# Fitting a minibinder to an HxlR-type protein

The surface this binder covers is mostly helical: a patch of aromatic and aliphatic side chains, with a glycine-containing loop on one side and charged residues along its edge. It belongs to the target, an HTH hxlR-type domain-containing protein.

Target sequence: MTADQSFLADCRARLAFDLLANTWNAVVIWALRHGPERPGALRERIGGISPKVLTETLRRLEFNGLVDRRAHPGSPPRVDYALTDLGHSLLPAIEAFGTWAFEHGDEVMAAQERASGD

The starting minibinder, 64 residues long: NARRKLRYLRRLLRRYLRTKSPKALATLMFMYLFFMGEEPDDPEFQKRAAEIEKEAEKVDAAQQ

The binder's first helix lies along the target from A101 to E113. Its second meets the target's W24, W30 and the stretch around G98, and its third reaches the target loop at G47 and G48.

Every structure and outcome here is a computed view of the interface, with no laboratory measurement behind it. Each candidate makes one substitution in the best binder so far, the incumbent, and is compared with it.

1. Does R4->K make the binder bind better? No, predicted binding stays about the same. In the first helix, lysine rests against the target's F102 just as arginine does, so either long, positive side chain seems to serve. The binder's R15 loses its salt bridge to target E113 at no apparent cost.

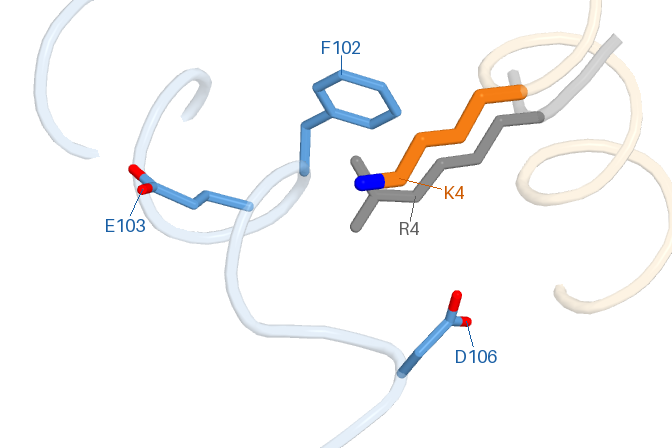
R4->K near target F102, E103 and D106, with the old side chain gray, the new one orange and target residues blue. These views use one predicted model apiece and draw its polar contacts as dashes; the text goes by what most predictions agree on, which may be fewer bonds.

2. Does K23->R hurt binding? No, modelled binding is essentially unchanged. Neither side chain keeps a steady hold on the target from this second-helix position. Elsewhere, binder Y8 loses its hydrogen bond to the backbone of target A101, and binder R15 its salt bridge.

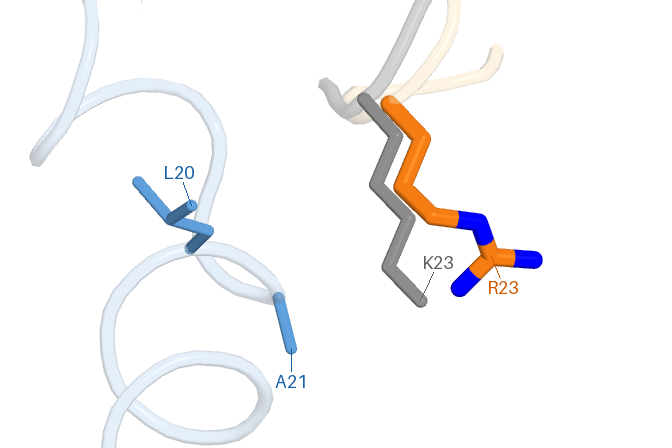
K23->R, shown with target L20 and A21.

3. How does binding turn out with A26->Y? It is predicted to be about the same. This second-helix alanine touches the target's T23 and W24. Tyrosine keeps those contacts, reaches target N22 and hydrogen-bonds to the backbone of N22 and T23. There appears to be room for a ring, but filling it brings no clear benefit.

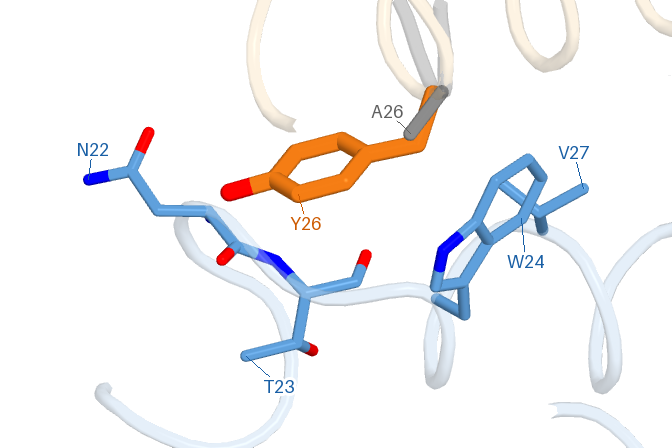
A26->Y beside target N22, T23, W24 and V27.

4. What does F35->W mean for binding? Predicted binding is reduced. The second-helix phenylalanine lies against the target's F102, whereas the tryptophan candidate cannot be placed reliably. The larger ring may fit poorly, though there are no dependable new contacts to confirm that.

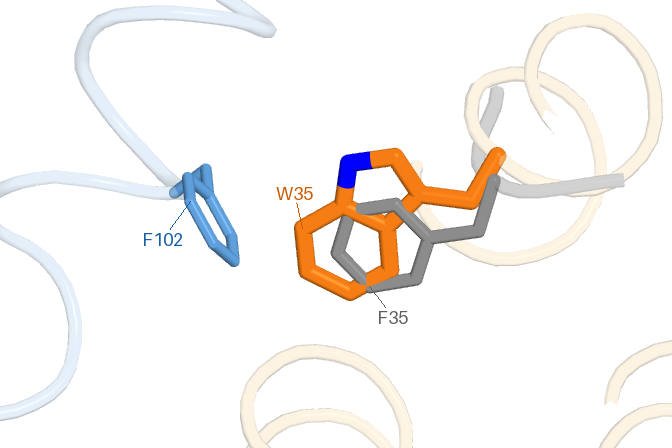
F35->W beside target F102.

5. Does binding get worse or better with D60->A? Better, the prediction says. Both residues merely graze the target's G48 from the third helix. Binder N1 gains contact with target F102, while binder Y8 and R15 lose their hydrogen bond and salt bridge, respectively. These shifts do not explain the gain, though removing a charge near the loop backbone may help. This candidate becomes the incumbent.

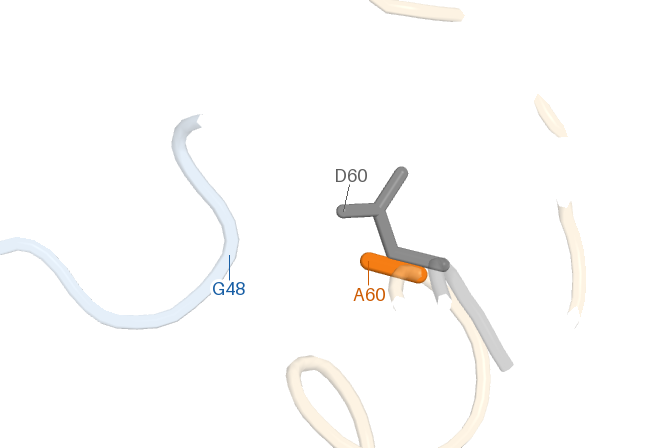
D60->A near target G48.

6. What should R15->Y do to target engagement? Weaker engagement is expected. From the first helix, arginine lies against the target's M109 and hydrogen-bonds to its Q112. Tyrosine makes no lasting contact, and gains at binder Y8 and L33 do not compensate. A long, flexible, positive side chain probably suits this polar edge better.

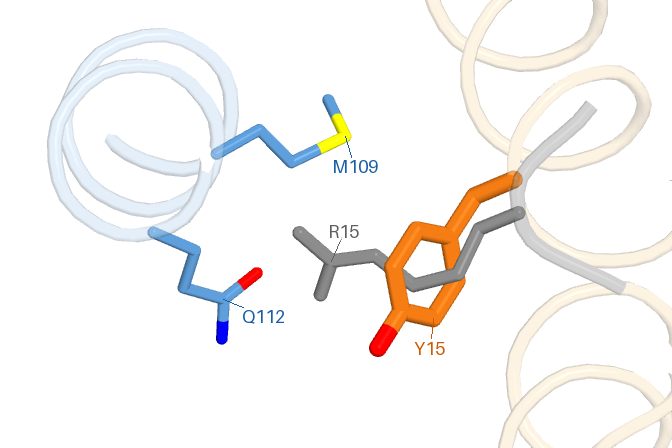
R15->Y with target M109 and Q112.

7. Does Y8->N improve binding? No, predicted binding is far worse. The first-helix tyrosine covers the target's G105 and M109, and with asparagine no trustworthy bound arrangement emerges. Glycine leaves a helix surface exposed, which a broad ring can plausibly cover and a short polar amide cannot.

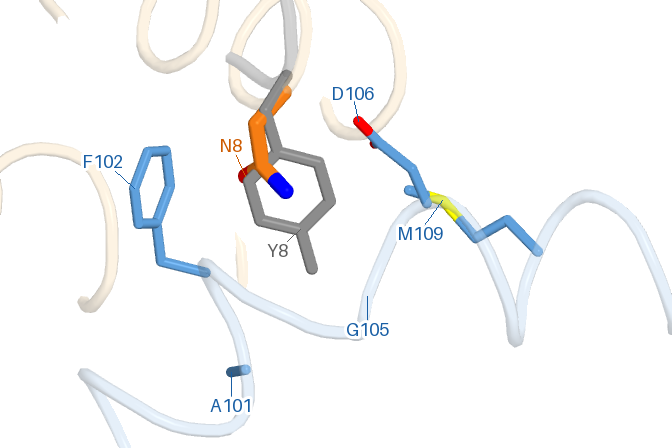
Y8->N among target A101, F102, G105, D106 and M109.

8. Does M31->A harm binding? No, computed binding is essentially unchanged. The second-helix methionine touches the target's A101 and F102, while alanine holds on to neither. Binder N1 also leaves target F102, and binder A60 settles against target G48. The methionine's contacts appear dispensable, but the incumbent stays.

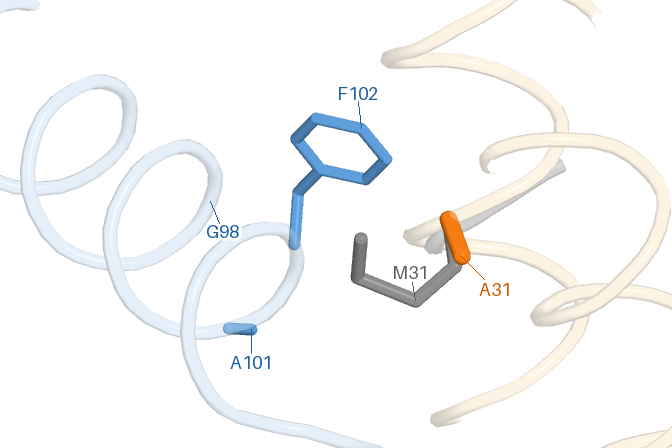
M31->A with target G98, A101 and F102.

9. What is the binding outcome of E57->H? Little change is predicted. Glutamate and histidine both lean on the target's G47 from the third helix, suggesting that this contact does not need a negative charge.

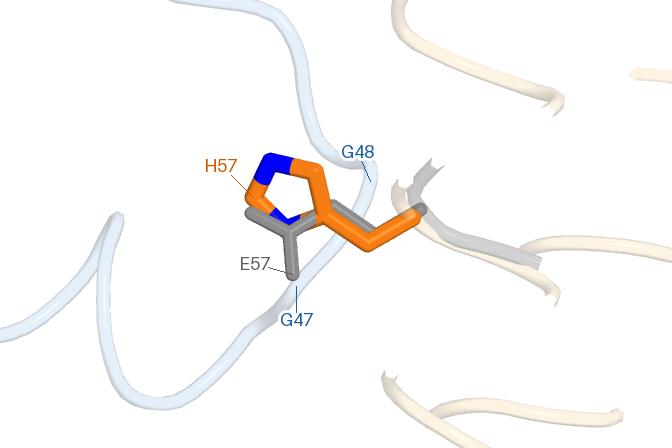
E57->H beside target G47 and G48.

10. What is the consequence of M29->H for binding? Modelled binding is sharply reduced. The second-helix methionine nestles against the target's W24, I46 and G47. Histidine keeps these neighbours, adds target G48 and hydrogen-bonds to the backbone of I46 and G47, so the contacts alone do not explain the drop. Perhaps the site prefers a flexible, nonpolar chain to a rigid, polar ring.

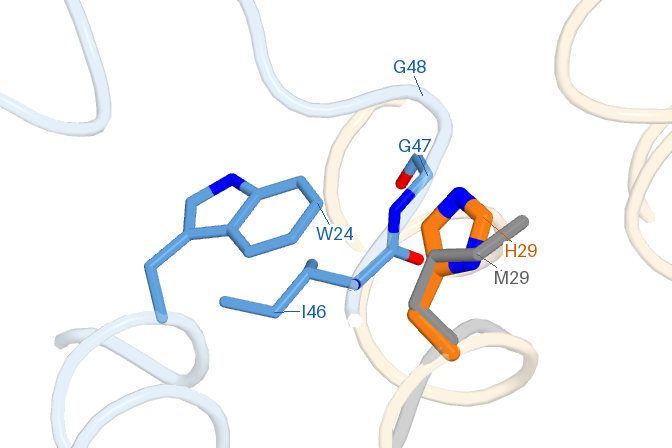
M29->H among target W24, I46, G47 and G48.

11. Is binding worse or better with F30->Y? Worse, according to the prediction. The second-helix phenylalanine sits among the target's V27, W30, I94 and G98. Tyrosine does too, adding hydrogen bonds to the backbone of I94 and G98. These may not repay the cost of taking a hydroxyl out of water and fitting it into a greasy pocket.

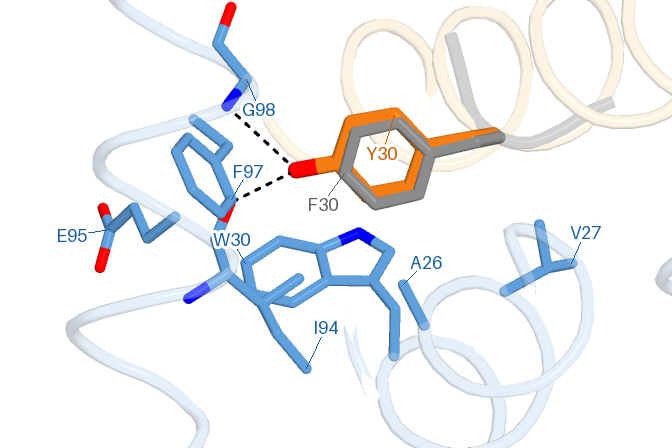
F30->Y with target residues including V27, W30, I94 and G98.

12. How should F30->T affect target engagement? Much weaker engagement is expected. Where phenylalanine spans the pocket between the target's V27 and I94, the threonine candidate has no reliable placement. A small, polar side chain probably leaves too much of that space empty.

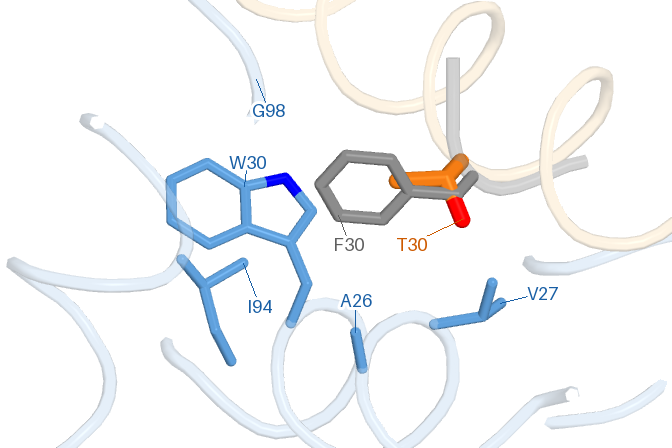
F30->T among target A26, V27, W30, I94 and G98.

13. Does L25->G make the binder hold on better? No, it is predicted to bind worse. Leucine touches the target's W24 and G48, while glycine has no stable contact. Binder R4 also loses its hydrogen bonds to the target backbone. The lost nonpolar surface is a likely cause, and glycine may loosen the second helix too.

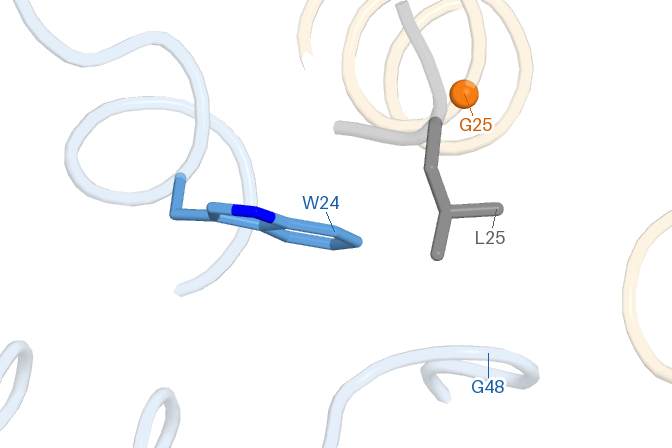
L25->G with target W24 and G48.

14. Does R4->H hurt binding? No, predicted binding hardly moves. In this incumbent, arginine touches the target's F102 and hydrogen-bonds to the backbone of F102 and E103. Histidine keeps only the packing. Together with the lysine result, this suggests a tolerant position.

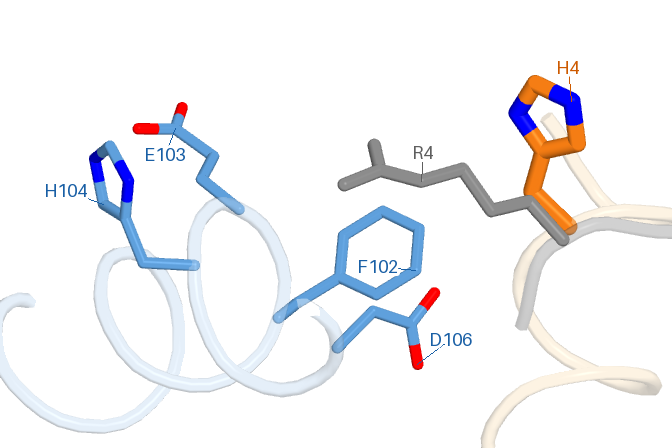
R4->H near target F102, E103, H104 and D106.

15. How does binding fare with Y8->F? Predicted binding improves. Phenylalanine retains tyrosine's contacts with the target's G105 and M109 and also meets its F102 and D106. The incumbent's tyrosine has no steady hydrogen bond to the target, so dropping the hydroxyl may cost little and let the ring sit closer. The new incumbent carries this substitution along with D60->A.

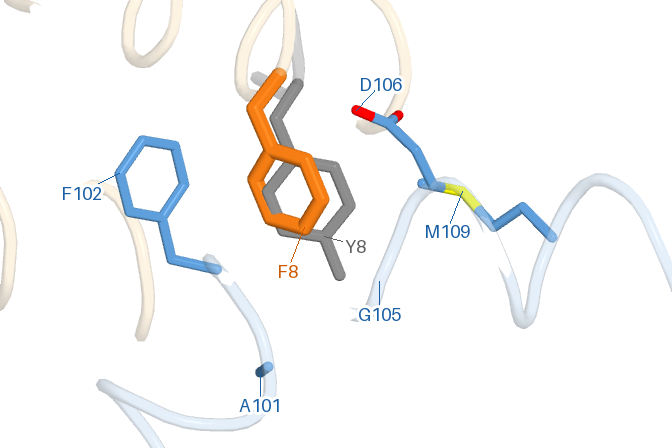
Y8->F among target A101, F102, G105, D106 and M109.

16. What does E53->K do to binding? Modelled binding is enhanced. The third-helix glutamate only brushes the target's G47, whereas lysine hydrogen-bonds to the backbone of target E44. Binder R15 regains its salt bridge to target E113, and binder L33 meets target I46. Lysine can donate a hydrogen bond where glutamate cannot, and its charge may suit the acidic neighbour. The substitution joins the incumbent.

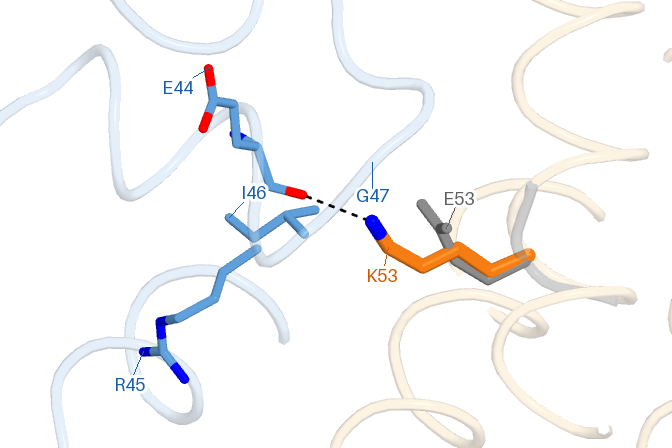
E53->K beside target E44, R45, I46 and G47.

17. In this incumbent, does M29->H make binding worse or better? Far worse, the prediction says. Histidine keeps the target's W24 and G47, hydrogen-bonding to the latter's backbone, but trades target I46 for G48. Binder L25 comes off target W24, and binder K53 loses its bond to target E44. Again, a polar ring seems a poor replacement for methionine.

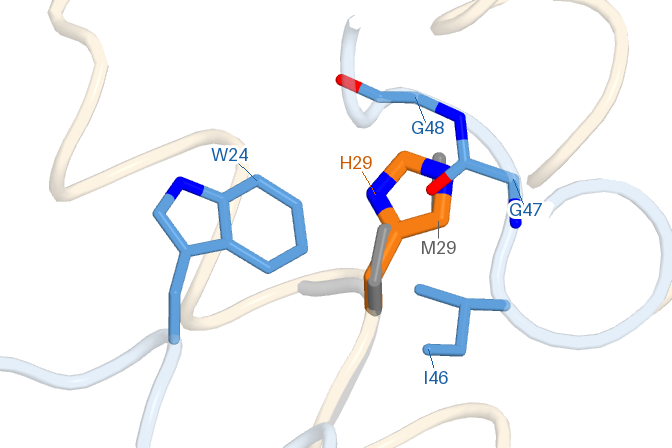
M29->H with target W24, I46, G47 and G48.

18. What should F30->T do to engagement in this incumbent? It is predicted to become much weaker. Threonine reaches only the target's V27, giving up its W30, I94 and G98. Binder F8 and M29 also lose target M109 and W24, respectively. Despite new contacts from binder K23 and L33, an underfilled pocket seems to unsettle the wider interface.

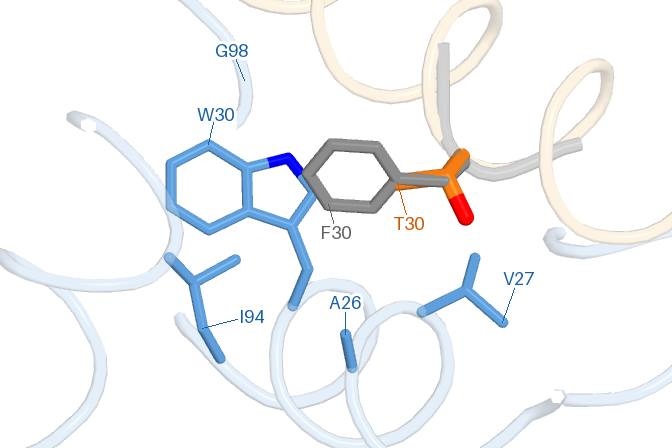
F30->T with target A26, V27, W30, I94 and G98.

19. Does L12->F strengthen binding? No, computed binding is far worse. Both side chains touch the target's M109 from the first helix, so the contacts offer no explanation. The bulkier ring might disturb how the binder's own helices fit together.

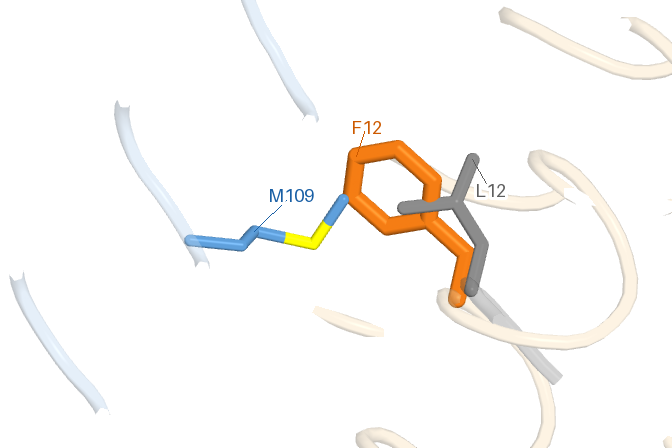
L12->F beside target M109.

The best design of the series is candidate 16, which combines Y8->F, E53->K and D60->A. It is predicted to bind far better than the starting design, and its interface is modelled with confidence.

Final sequence: NARRKLRFLRRLLRRYLRTKSPKALATLMFMYLFFMGEEPDDPEFQKRAAEIKKEAEKVAAAQQ

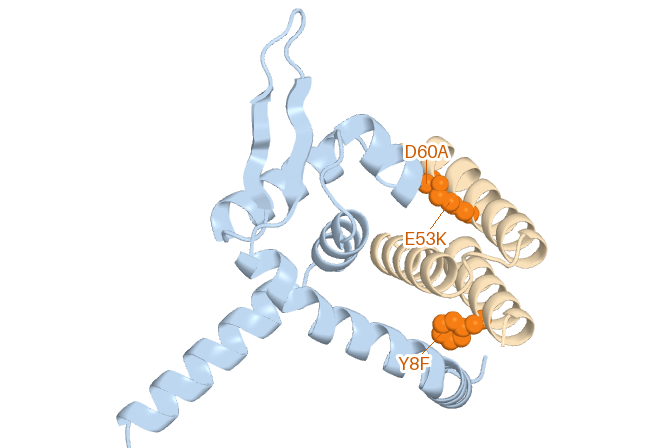
The final complex, with the target pale blue, the binder pale orange and side chains that differ from the start as orange spheres.

So what does this target want from a binder? The predictions favor a nonpolar core of well-matched sizes. That means phenylalanine at binder position 30 for the pocket of target V27, W30, I94 and G98, and phenylalanine at 8 over target G105 and M109. Methionine at 29 and leucine at 25 suit target W24 and the nearby loop. Leucine at 12 and phenylalanine at 35 do better than the larger residues tried. Binder F34 also lies in the core, but is untested.

Around the edge, the predictions favor arginine at binder position 15, lysine at 53 and alanine at 60, while 4, 23, 26, 31 and 57 tolerate the substitutions tried. They argue against polar groups at 8, 29 and 30, even ones that form hydrogen bonds, against small residues at 8, 25 and 30, and against extra bulk at 12 and 35.